The target is a SET domain-containing protein. Many proteins of this family attach methyl groups to lysines.

Target sequence: MSAMKTFYPSKKIYLSKSKIKNAGRGVFASKDIKKNEVIEICPVIEVPMDDLSNLKESILVKYYFSFEDNKDLLVIALGFGALYNHSYKPNATYKKISKDKVIEFGAIKDINKDEEITVNYNSGDPDDKSQLWKDIPPFKEQTTE

The binder is an antibody Fv, with a heavy chain (HC) and a light chain (LC). Residues are numbered sequentially along each chain as shown.

Starting binder: VH: QVQLQESGPGLVAPSQSLSITCTVSGFSLTSFSVNWVRQPPGKGLEWLGMIWSNGLTNYNSALKSRLSISKDNSKSQVFLKMNSLHTDDTARYYCARRGIFQLDYWGQGTTVTVSS VL: DIVLTQSPASLSASVGETVTITCRASGNIKKYLAWYQQKQGKSPQLLVYYANRLDDGVPSRFSGSGSGTQYSLKINSLQPDDFGSYYCQHDHNTITFGGGTKLEIK

Here is the predicted structure of the unmutated complex.
């Protein structure tokens, strides 16, 4: 039943050149977003495990998400879900919801209009200072690799 | 100020249907999910289901066949319907706002008694 | 579905004491755990979210901790106003509550 629901683009965000050096594009608030507010609920494209070797040879290797509770579920987030930049001091987080096959982005503090929205790619944990895995670039569209 | 207020029938006969309305203010239903939770007298909290900001719904698997949650964003109202009531459905029913991590604001709850 | 097991089911303590309530999950819930306080006759109120973040306005004598499957709520220097029931709640894939802990102040 949930898979039959209509998804609309978020009216709270826009895509523009990141203010982070060499990060390419980033996602920005189009209006003030309050702490705890939902920013975006992203439906996904599911990537079959048989297709993983093809994914790893494409640019998409930098953009997919995996679900820790279902390692056979690899996805590309729709909407702007694949384009948020990393920060160790993020203003947002994401939650991977394998049951509903969505990625939910939400504010963890007040975000002003035109502020870049960032997440911590250590599974969304805003407090995790661990170095990112080698396949998880800090800036999804980094231009100086 | 964020507020949620439940309004329900009070007394309902067994086998009938329950309808409860949650009226919210201080936030938009397009920005937050709303959850339904009940508490039988002297017992713990039981999650019933939720409606997401985008209209997706999830239900407690044990109760799914009897539950329906809907909303009207323009009226700031969320609706709970439960069919085929039993006396075990006697409880205080709450609606609560959900943030990304938690249920941060709760209504006062409304008591529903299922009895002849 | 994830099952949350709270312990103890009840406890009594004196004003000024420190108590700890535990919540064990049947699977890894990755810190997606919240704690609620419910005073007699009132609605639940959020205390802690994401395992260790205090909600605004909650006294600093409350603290949460844990990861994986093991989580705790600690209350330092119990006050008379702290009696009531405490519930943990998980919000990752599914939403469930623990069975509750009734805290009685001697």
């Amino acid at each position: 039943m949930s898979a039959m629901k209509t998804f609309y683009p978020s009216k709270k965000i826009y895509l523009s050149k990141s203010k982070i050096k060499n990060a390419g594009r980033g996602v920005f608030a189009s209006k003030d977003i309050k702490k705890n507010e939902v920013i975006e609920i992203c439906p996904v494209i599911e990537v079959p495990m048989d297709d993983l070797s093809n994914l790893k040879e494409s640019i998409l290797v930098k953009y997919y998400f995996s679900f820790e509770d279902n390692k056979d579920l690899l996805v590309i987030a729709l909407g702007f879900g694949a384009l948020y930049n990393h920060s160790y001091k993020p203003n947002a987080t994401y939650k991977k919801i394998s049951k509903d096959k969505v990625i939910e982005f939400g504010a963890i503090k007040d975000i002003n209009k035109d502020e870049e929205i960032t997440v911590n790619y250590n599974s969304g944990d805003p407090d995790d200072k661990s170095q990112l895995w080698k396949d998880i670039p800090p800036f999804k569209e980094q231009t100086t690799e | 100020q964020v507020q949620l207020q439940e309004s329900g029938p009070g007394l309902v006969a067994p086998s009938q249907s329950l309808s409860i309305t949650c009226t919210v203010s201080g936030f938009s239903l397009t920005s937050f999910s709303v959850n339904w939770v009940r508490q039988p007298p002297g017992k713990g909290l039981e999650w019933l289901g939720m409606i997401w900001s985008n209209g997706l719904t999830n239900y407690n698997s044990a109760l799914k066949s009897r539950l329906s949650i809907s909303k009207d964003n323009s009226k700031s109202q969320v609706f709970l319907k439960m069919n085929s009531l039993h006396t075990d459905d006697t409880a205080r029913y709450y609606c609560a706002r959900r943030g990304i991590f938690q249920l941060d604001y709760w209504g006062q709850g409304t008591t529903v008694t299922v009895s002849s | 579905d994830i099952v949350l097991t709270q312990s103890p089911a009840s406890l009594s303590a004196s004003v000024g004491e420190t108590v700890t309530i535990t919540c064990r999950a049947s699977g890894n819930i990755k810190k997606y755990l919240a704690w609620y306080q419910q005073k007699q006759g009132k609605s639940p109120q959020l205390l802690v979210y994401y395992a260790n973040r205090l909600d605004d306005g909650v006294p600093s004598r409350f603290s949460g901790s844990g990861s994986g499957t093991q989580y705790s709520l600690k209350i330092n220097s119990l006050q008379p106003d702290d009696f009531g029931s405490y519930y943990c709640q998980h919000d990752h894939n599914t939403i469930t509550f623990g069975g509750g802990t009734k805290l009685e102040i001697k």

The site on the target mixes charge and grease. Lysines K12, K35 and K95 lie near acidic E37, E104, D125 and D127, while F7, I41, I97, V102 and I108 offer hydrophobic surface. In the starting design, HC W52 covers I41, I97 and V102, HC R98 pairs with E104, and LC D91 pairs with K95.

Everything here, structures and binding outcomes alike, is computed from modeled complexes, not measured in a lab.

## HC S31D

S31 sits in CDR-H1, where it hydrogen-bonds to target K12 and E37 and also shares a backbone-to-backbone hydrogen bond with V38. The swap to aspartate brings in a negative charge.

Predicted binding is improved, and this mutant becomes the running best. D31 forms a salt bridge with K12 and keeps the backbone bond to V38, though it now sits close to E37, which is also negative. The likely reason is that the attraction to K12 outweighs that repulsion.

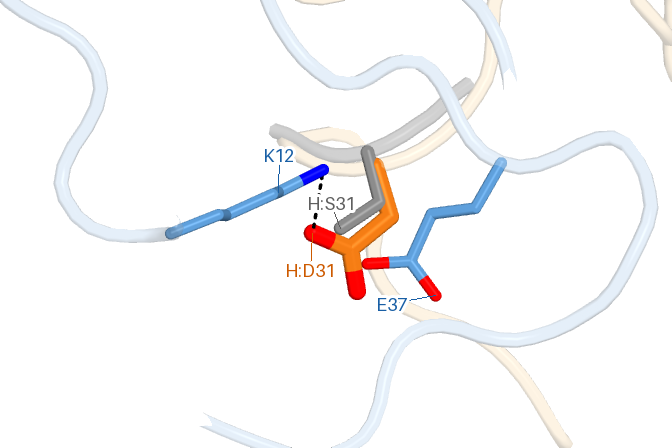
HC S31D, shown with target residues K12 and E37; the old side chain is gray, the new one orange and the target blue. Throughout, dashed lines are the polar contacts of just the one model drawn; some don't hold up in repeat predictions, and the text doesn't count them.

## LC T94G

T94, in CDR-L3, makes only slight contact with target K99. Glycine removes the side chain altogether.

The swap is predicted to be beneficial, and the mutant is the new running best. G94 has no lasting contact with the target, so the contacts don't explain the gain.

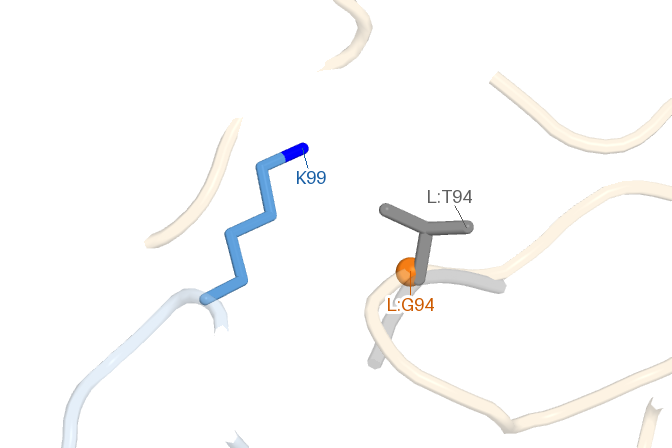
LC T94G, shown with target residue K99.

## HC D31T

This swap returns to HC position 31, where D31 now holds its salt bridge with K12. Threonine is polar but uncharged.

Predicted binding is reduced, and the running best stays as it was. T31 still rests against K12 and E37, but the salt bridge and the backbone bond to V38 are both gone. Losing the charge opposite a lysine probably accounts for at least part of the drop.

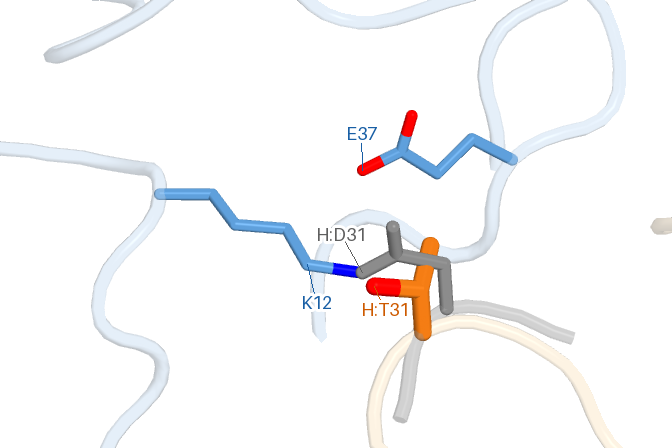
HC D31T, shown with target residues K12 and E37.

## LC R53K

R53, in CDR-L2, forms a salt bridge with target D127. Lysine keeps the positive charge on a different side chain.

Predicted binding is unchanged, so the swap isn't carried forward. K53 makes the same salt bridge, while nearby LC Y50 loses its contact with P126. Either positive residue seems able to answer D127.

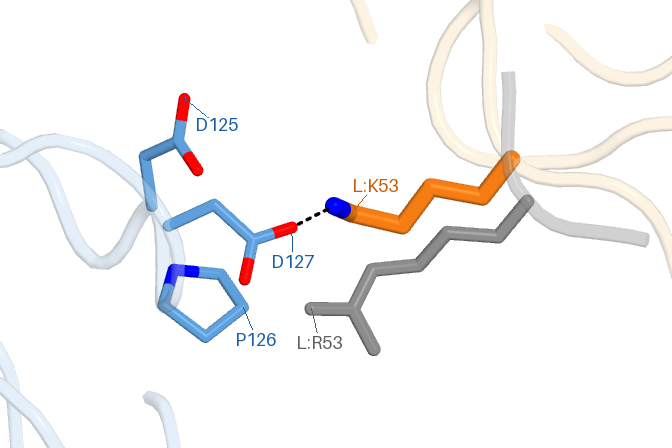
LC R53K, shown with target residues D125, P126 and D127.

## HC N54V

N54, in CDR-H2, lies against target I41. Valine trades its polar amide for a small hydrophobic side chain.

The swap is predicted to be neutral, and the running best stands. V54 keeps I41 and adds F7, a sensible match of grease with grease, but by itself the extra contact brings no predicted gain.

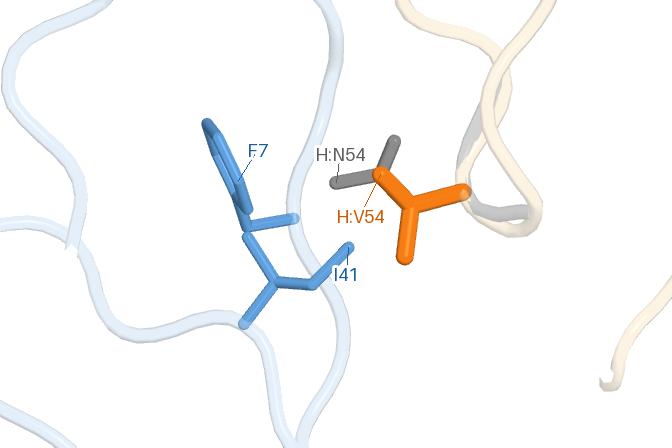
HC N54V, shown with target residues F7 and I41.

## HC D31N, T57I and F101I with LC H92Y

Four swaps arrive together. D31 pairs with K12, T57 grazes K5, F101 in CDR-H3 covers T93 and I108, and LC H92 hydrogen-bonds to D69.

The combination is expected to reduce affinity, and it is set aside. N31 keeps a hydrogen bond to K12 but not the salt bridge, I101 and I57 have no lasting contact, and Y92 leans on D69 without the hydrogen bond. The lost contacts at HC 101 and the lost charge at HC 31 may both contribute, but the swaps can't be separated here.

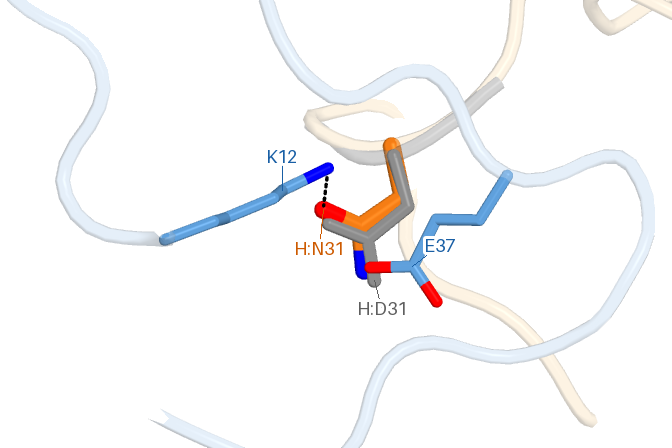
HC D31N, one of the four swaps, shown with target residues K12 and E37.

## HC S53T, N54V and F101Y with LC R53K

This mutant brings back two swaps already seen alone, HC N54V and LC R53K, and adds two more. S53 makes slight contact with V38 and I41; F101 covers T93 and I108.

The set is expected to enhance affinity, and all four swaps enter the running best. T53 now rests on V38, V54 reaches both F7 and I41, Y101 stays on I108 but leaves T93, and K53 holds D127. Since N54V and R53K were each neutral alone, the gain may come from S53T, F101Y or the combination; nothing here isolates it.

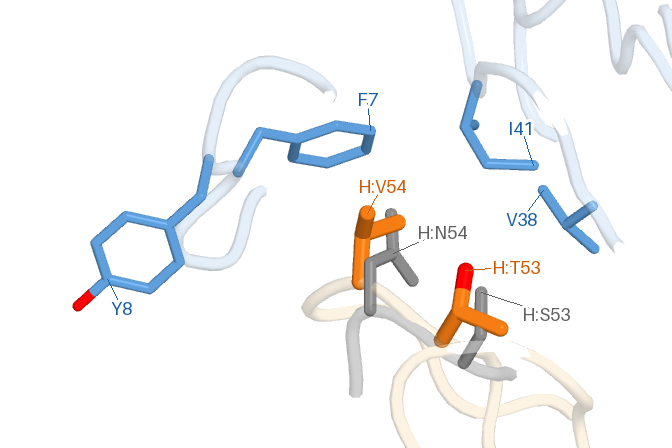
HC S53T and N54V, shown with target residues F7, Y8, V38 and I41.

## HC D31N and F32Y with LC K30E and K31R

D31 again gives up its charge. F32 covers N36 and E37, LC K30 lies loosely near D69, and LC K31 forms a salt bridge with D125.

Predicted binding is reduced, and the running best holds. Y32 does gain a hydrogen bond to the backbone of K35. Against that, E30 places a negative charge beside E68 and D69, R31 has only a loose contact with D125, and N31 lacks the salt bridge to K12. Weaker charge pairing is the likely common thread, though no single swap can be blamed.

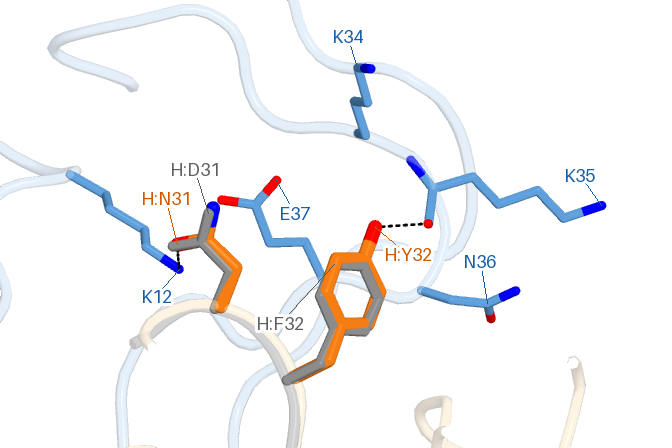
HC D31N and F32Y, shown with target residues K12, K34, K35, N36 and E37.

## HC D31N, T57I and Y101L with LC K53R

D31 and K53 hold their salt bridges with K12 and D127, T57 has no lasting contact, and Y101 sits on I108. The swaps change all four positions at once.

Predicted binding is unchanged, and the running best is kept. R53 still pairs with D127, N31 hydrogen-bonds to K12, and L101 moves from I108 to T93, while neighboring I100 regains contacts with T93, Y94 and K95. Losses and gains may offset each other, so this result doesn't show that any one swap is harmless.

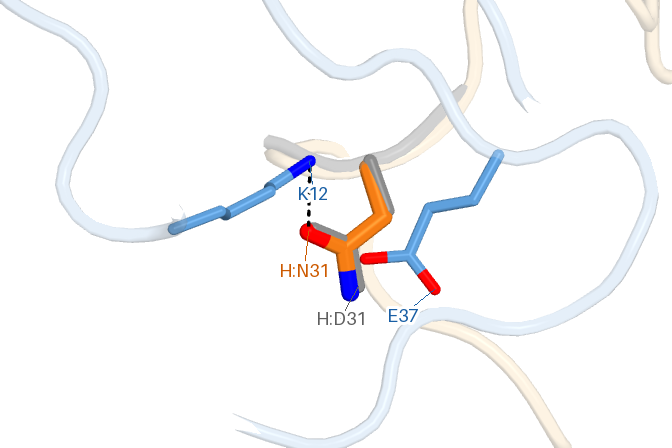
HC D31N, one of the four swaps, shown with target residues K12 and E37.

## HC T30D

T30, beside D31 in CDR-H1, has only a slight contact with K12. Aspartate adds a second negative charge next to the first.

The swap is predicted to be neutral and isn't adopted. D30 touches K12 as lightly as T30 did and forms no salt bridge, which may be why the added charge changes little.

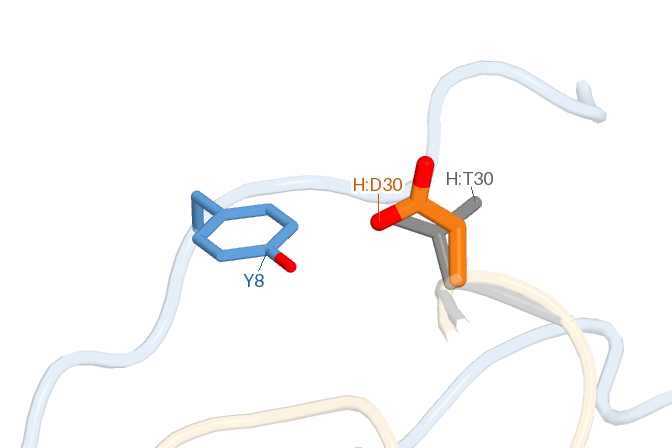
HC T30D, shown with target residue Y8.

## HC R98W with LC K31Y, D91W and N93M

These swaps replace three charged residues and a well-connected asparagine. R98 pairs with E104, K31 with D125 and D91 with K95, while N93 hydrogen-bonds to D69, S98 and K99.

Predicted binding is sharply reduced, and the running best remains. W98 and Y31 find no lasting contacts. W91 keeps its backbone hydrogen bond to K95 and lies against that lysine, but the salt bridge is gone, and M93 keeps only a contact with D69. Losing so many charged and polar partners together is the probable cause.

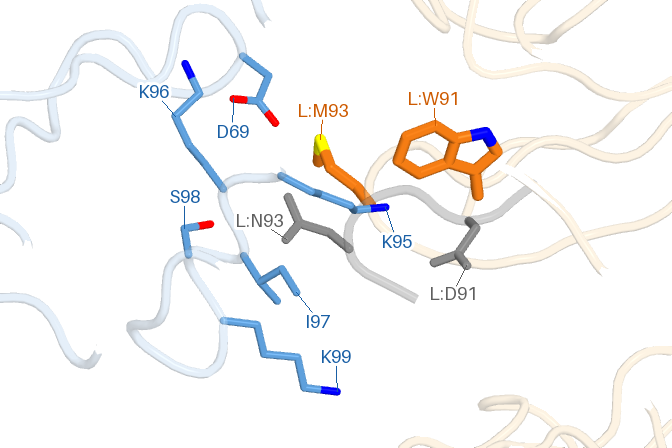
LC D91W and N93M, shown with target residues D69, K95, K96, I97, S98 and K99.

## HC F32L

F32 lies over N36 and E37. Leucine is also hydrophobic but has no aromatic ring.

Predicted binding is unchanged, so F32 stays. L32 covers the same two residues, which suggests that a greasy side chain is enough here and the ring isn't essential.

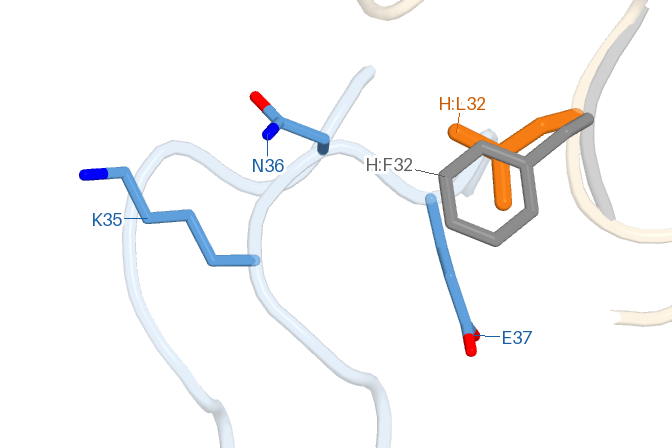
HC F32L, shown with target residues K35, N36 and E37.

## HC D31S, I100S and D104E with LC Y32I

D31 pairs with K12, I100 covers N36 and G106, D104 lightly meets N36, and LC Y32 rests on K95. All four change together.

The mutant is predicted to be strongly deleterious, and the running best is unaffected. The model gives no reliable placement for this complex, so there are no new contacts to interpret. Replacing I100 with a small polar serine may remove useful hydrophobic contact, but the blame can't be assigned.

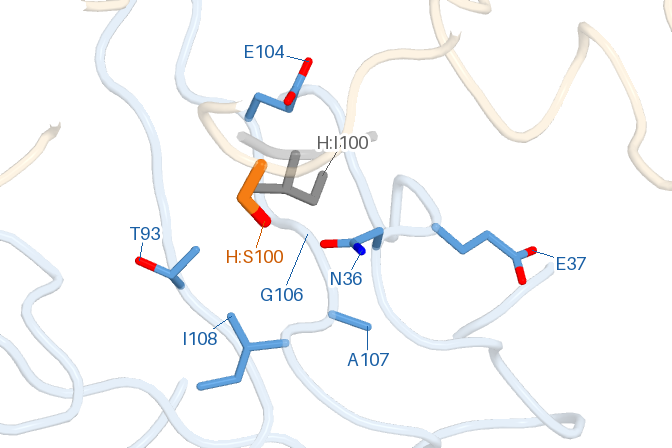
HC I100S, one of the four swaps, shown with target residues N36, E37, T93, E104, G106, A107 and I108.

## HC Y101V

Y101 contacts I108 from CDR-H3. Valine is hydrophobic but much smaller.

Predicted binding is reduced, and Y101 is retained. V101 shifts to N36 and loses I108. I100 gains T93 and E104, and LC D56 gains a salt bridge with K35, yet these don't make up the difference. Valine is probably too small to replace what tyrosine does here.

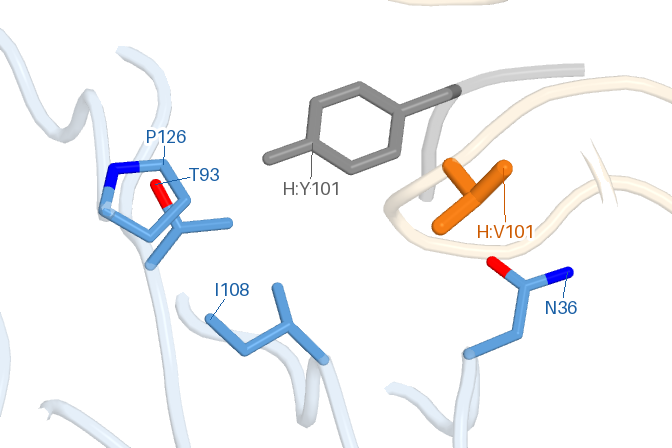
HC Y101V, shown with target residues N36, T93, I108 and P126.

## The overall best

The best design is the mutant that combines HC S31D, S53T, N54V and F101Y with LC T94G and R53K. Its predicted binding is far better than that of the starting design.

Final binder: VH: QVQLQESGPGLVAPSQSLSITCTVSGFSLTDFSVNWVRQPPGKGLEWLGMIWTVGLTNYNSALKSRLSISKDNSKSQVFLKMNSLHTDDTARYYCARRGIYQLDYWGQGTTVTVSS VL: DIVLTQSPASLSASVGETVTITCRASGNIKKYLAWYQQKQGKSPQLLVYYANKLDDGVPSRFSGSGSGTQYSLKINSLQPDDFGSYYCQHDHNGITFGGGTKLEIK

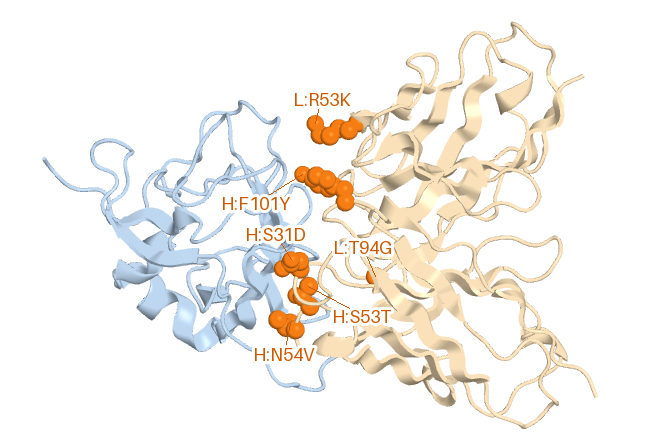
The whole final complex, with the target in pale blue, the binder in pale orange and the side chains that differ from the start as orange spheres.

## What this target wants from a binder

The predictions favor matching the target's charges. At HC 31, aspartate facing K12 beats serine and threonine in single swaps; asparagine appears only in mixed sets, none of which improves on aspartate. LC 53 needs a positive charge for D127, and lysine or arginine will do. HC R98, LC K31 and LC D91, facing E104, D125 and K95, are best left alone, as is the hydrogen-bonding LC N93, although their replacements were tested only in groups.

Hydrophobic surface wants hydrophobic partners. HC W52 covers I41, I97 and V102 throughout and was never varied. HC 54 accepts valine beside F7 and I41, and HC 32 accepts phenylalanine or leucine over N36 and E37. HC 101 favors a large side chain, with tyrosine preferred to valine near I108, and HC I100 is a risky place for a small polar residue.

The main things to avoid are uncharged replacements where a salt bridge exists, and negative charge near E68 and D69, though that last warning rests on one mixed set.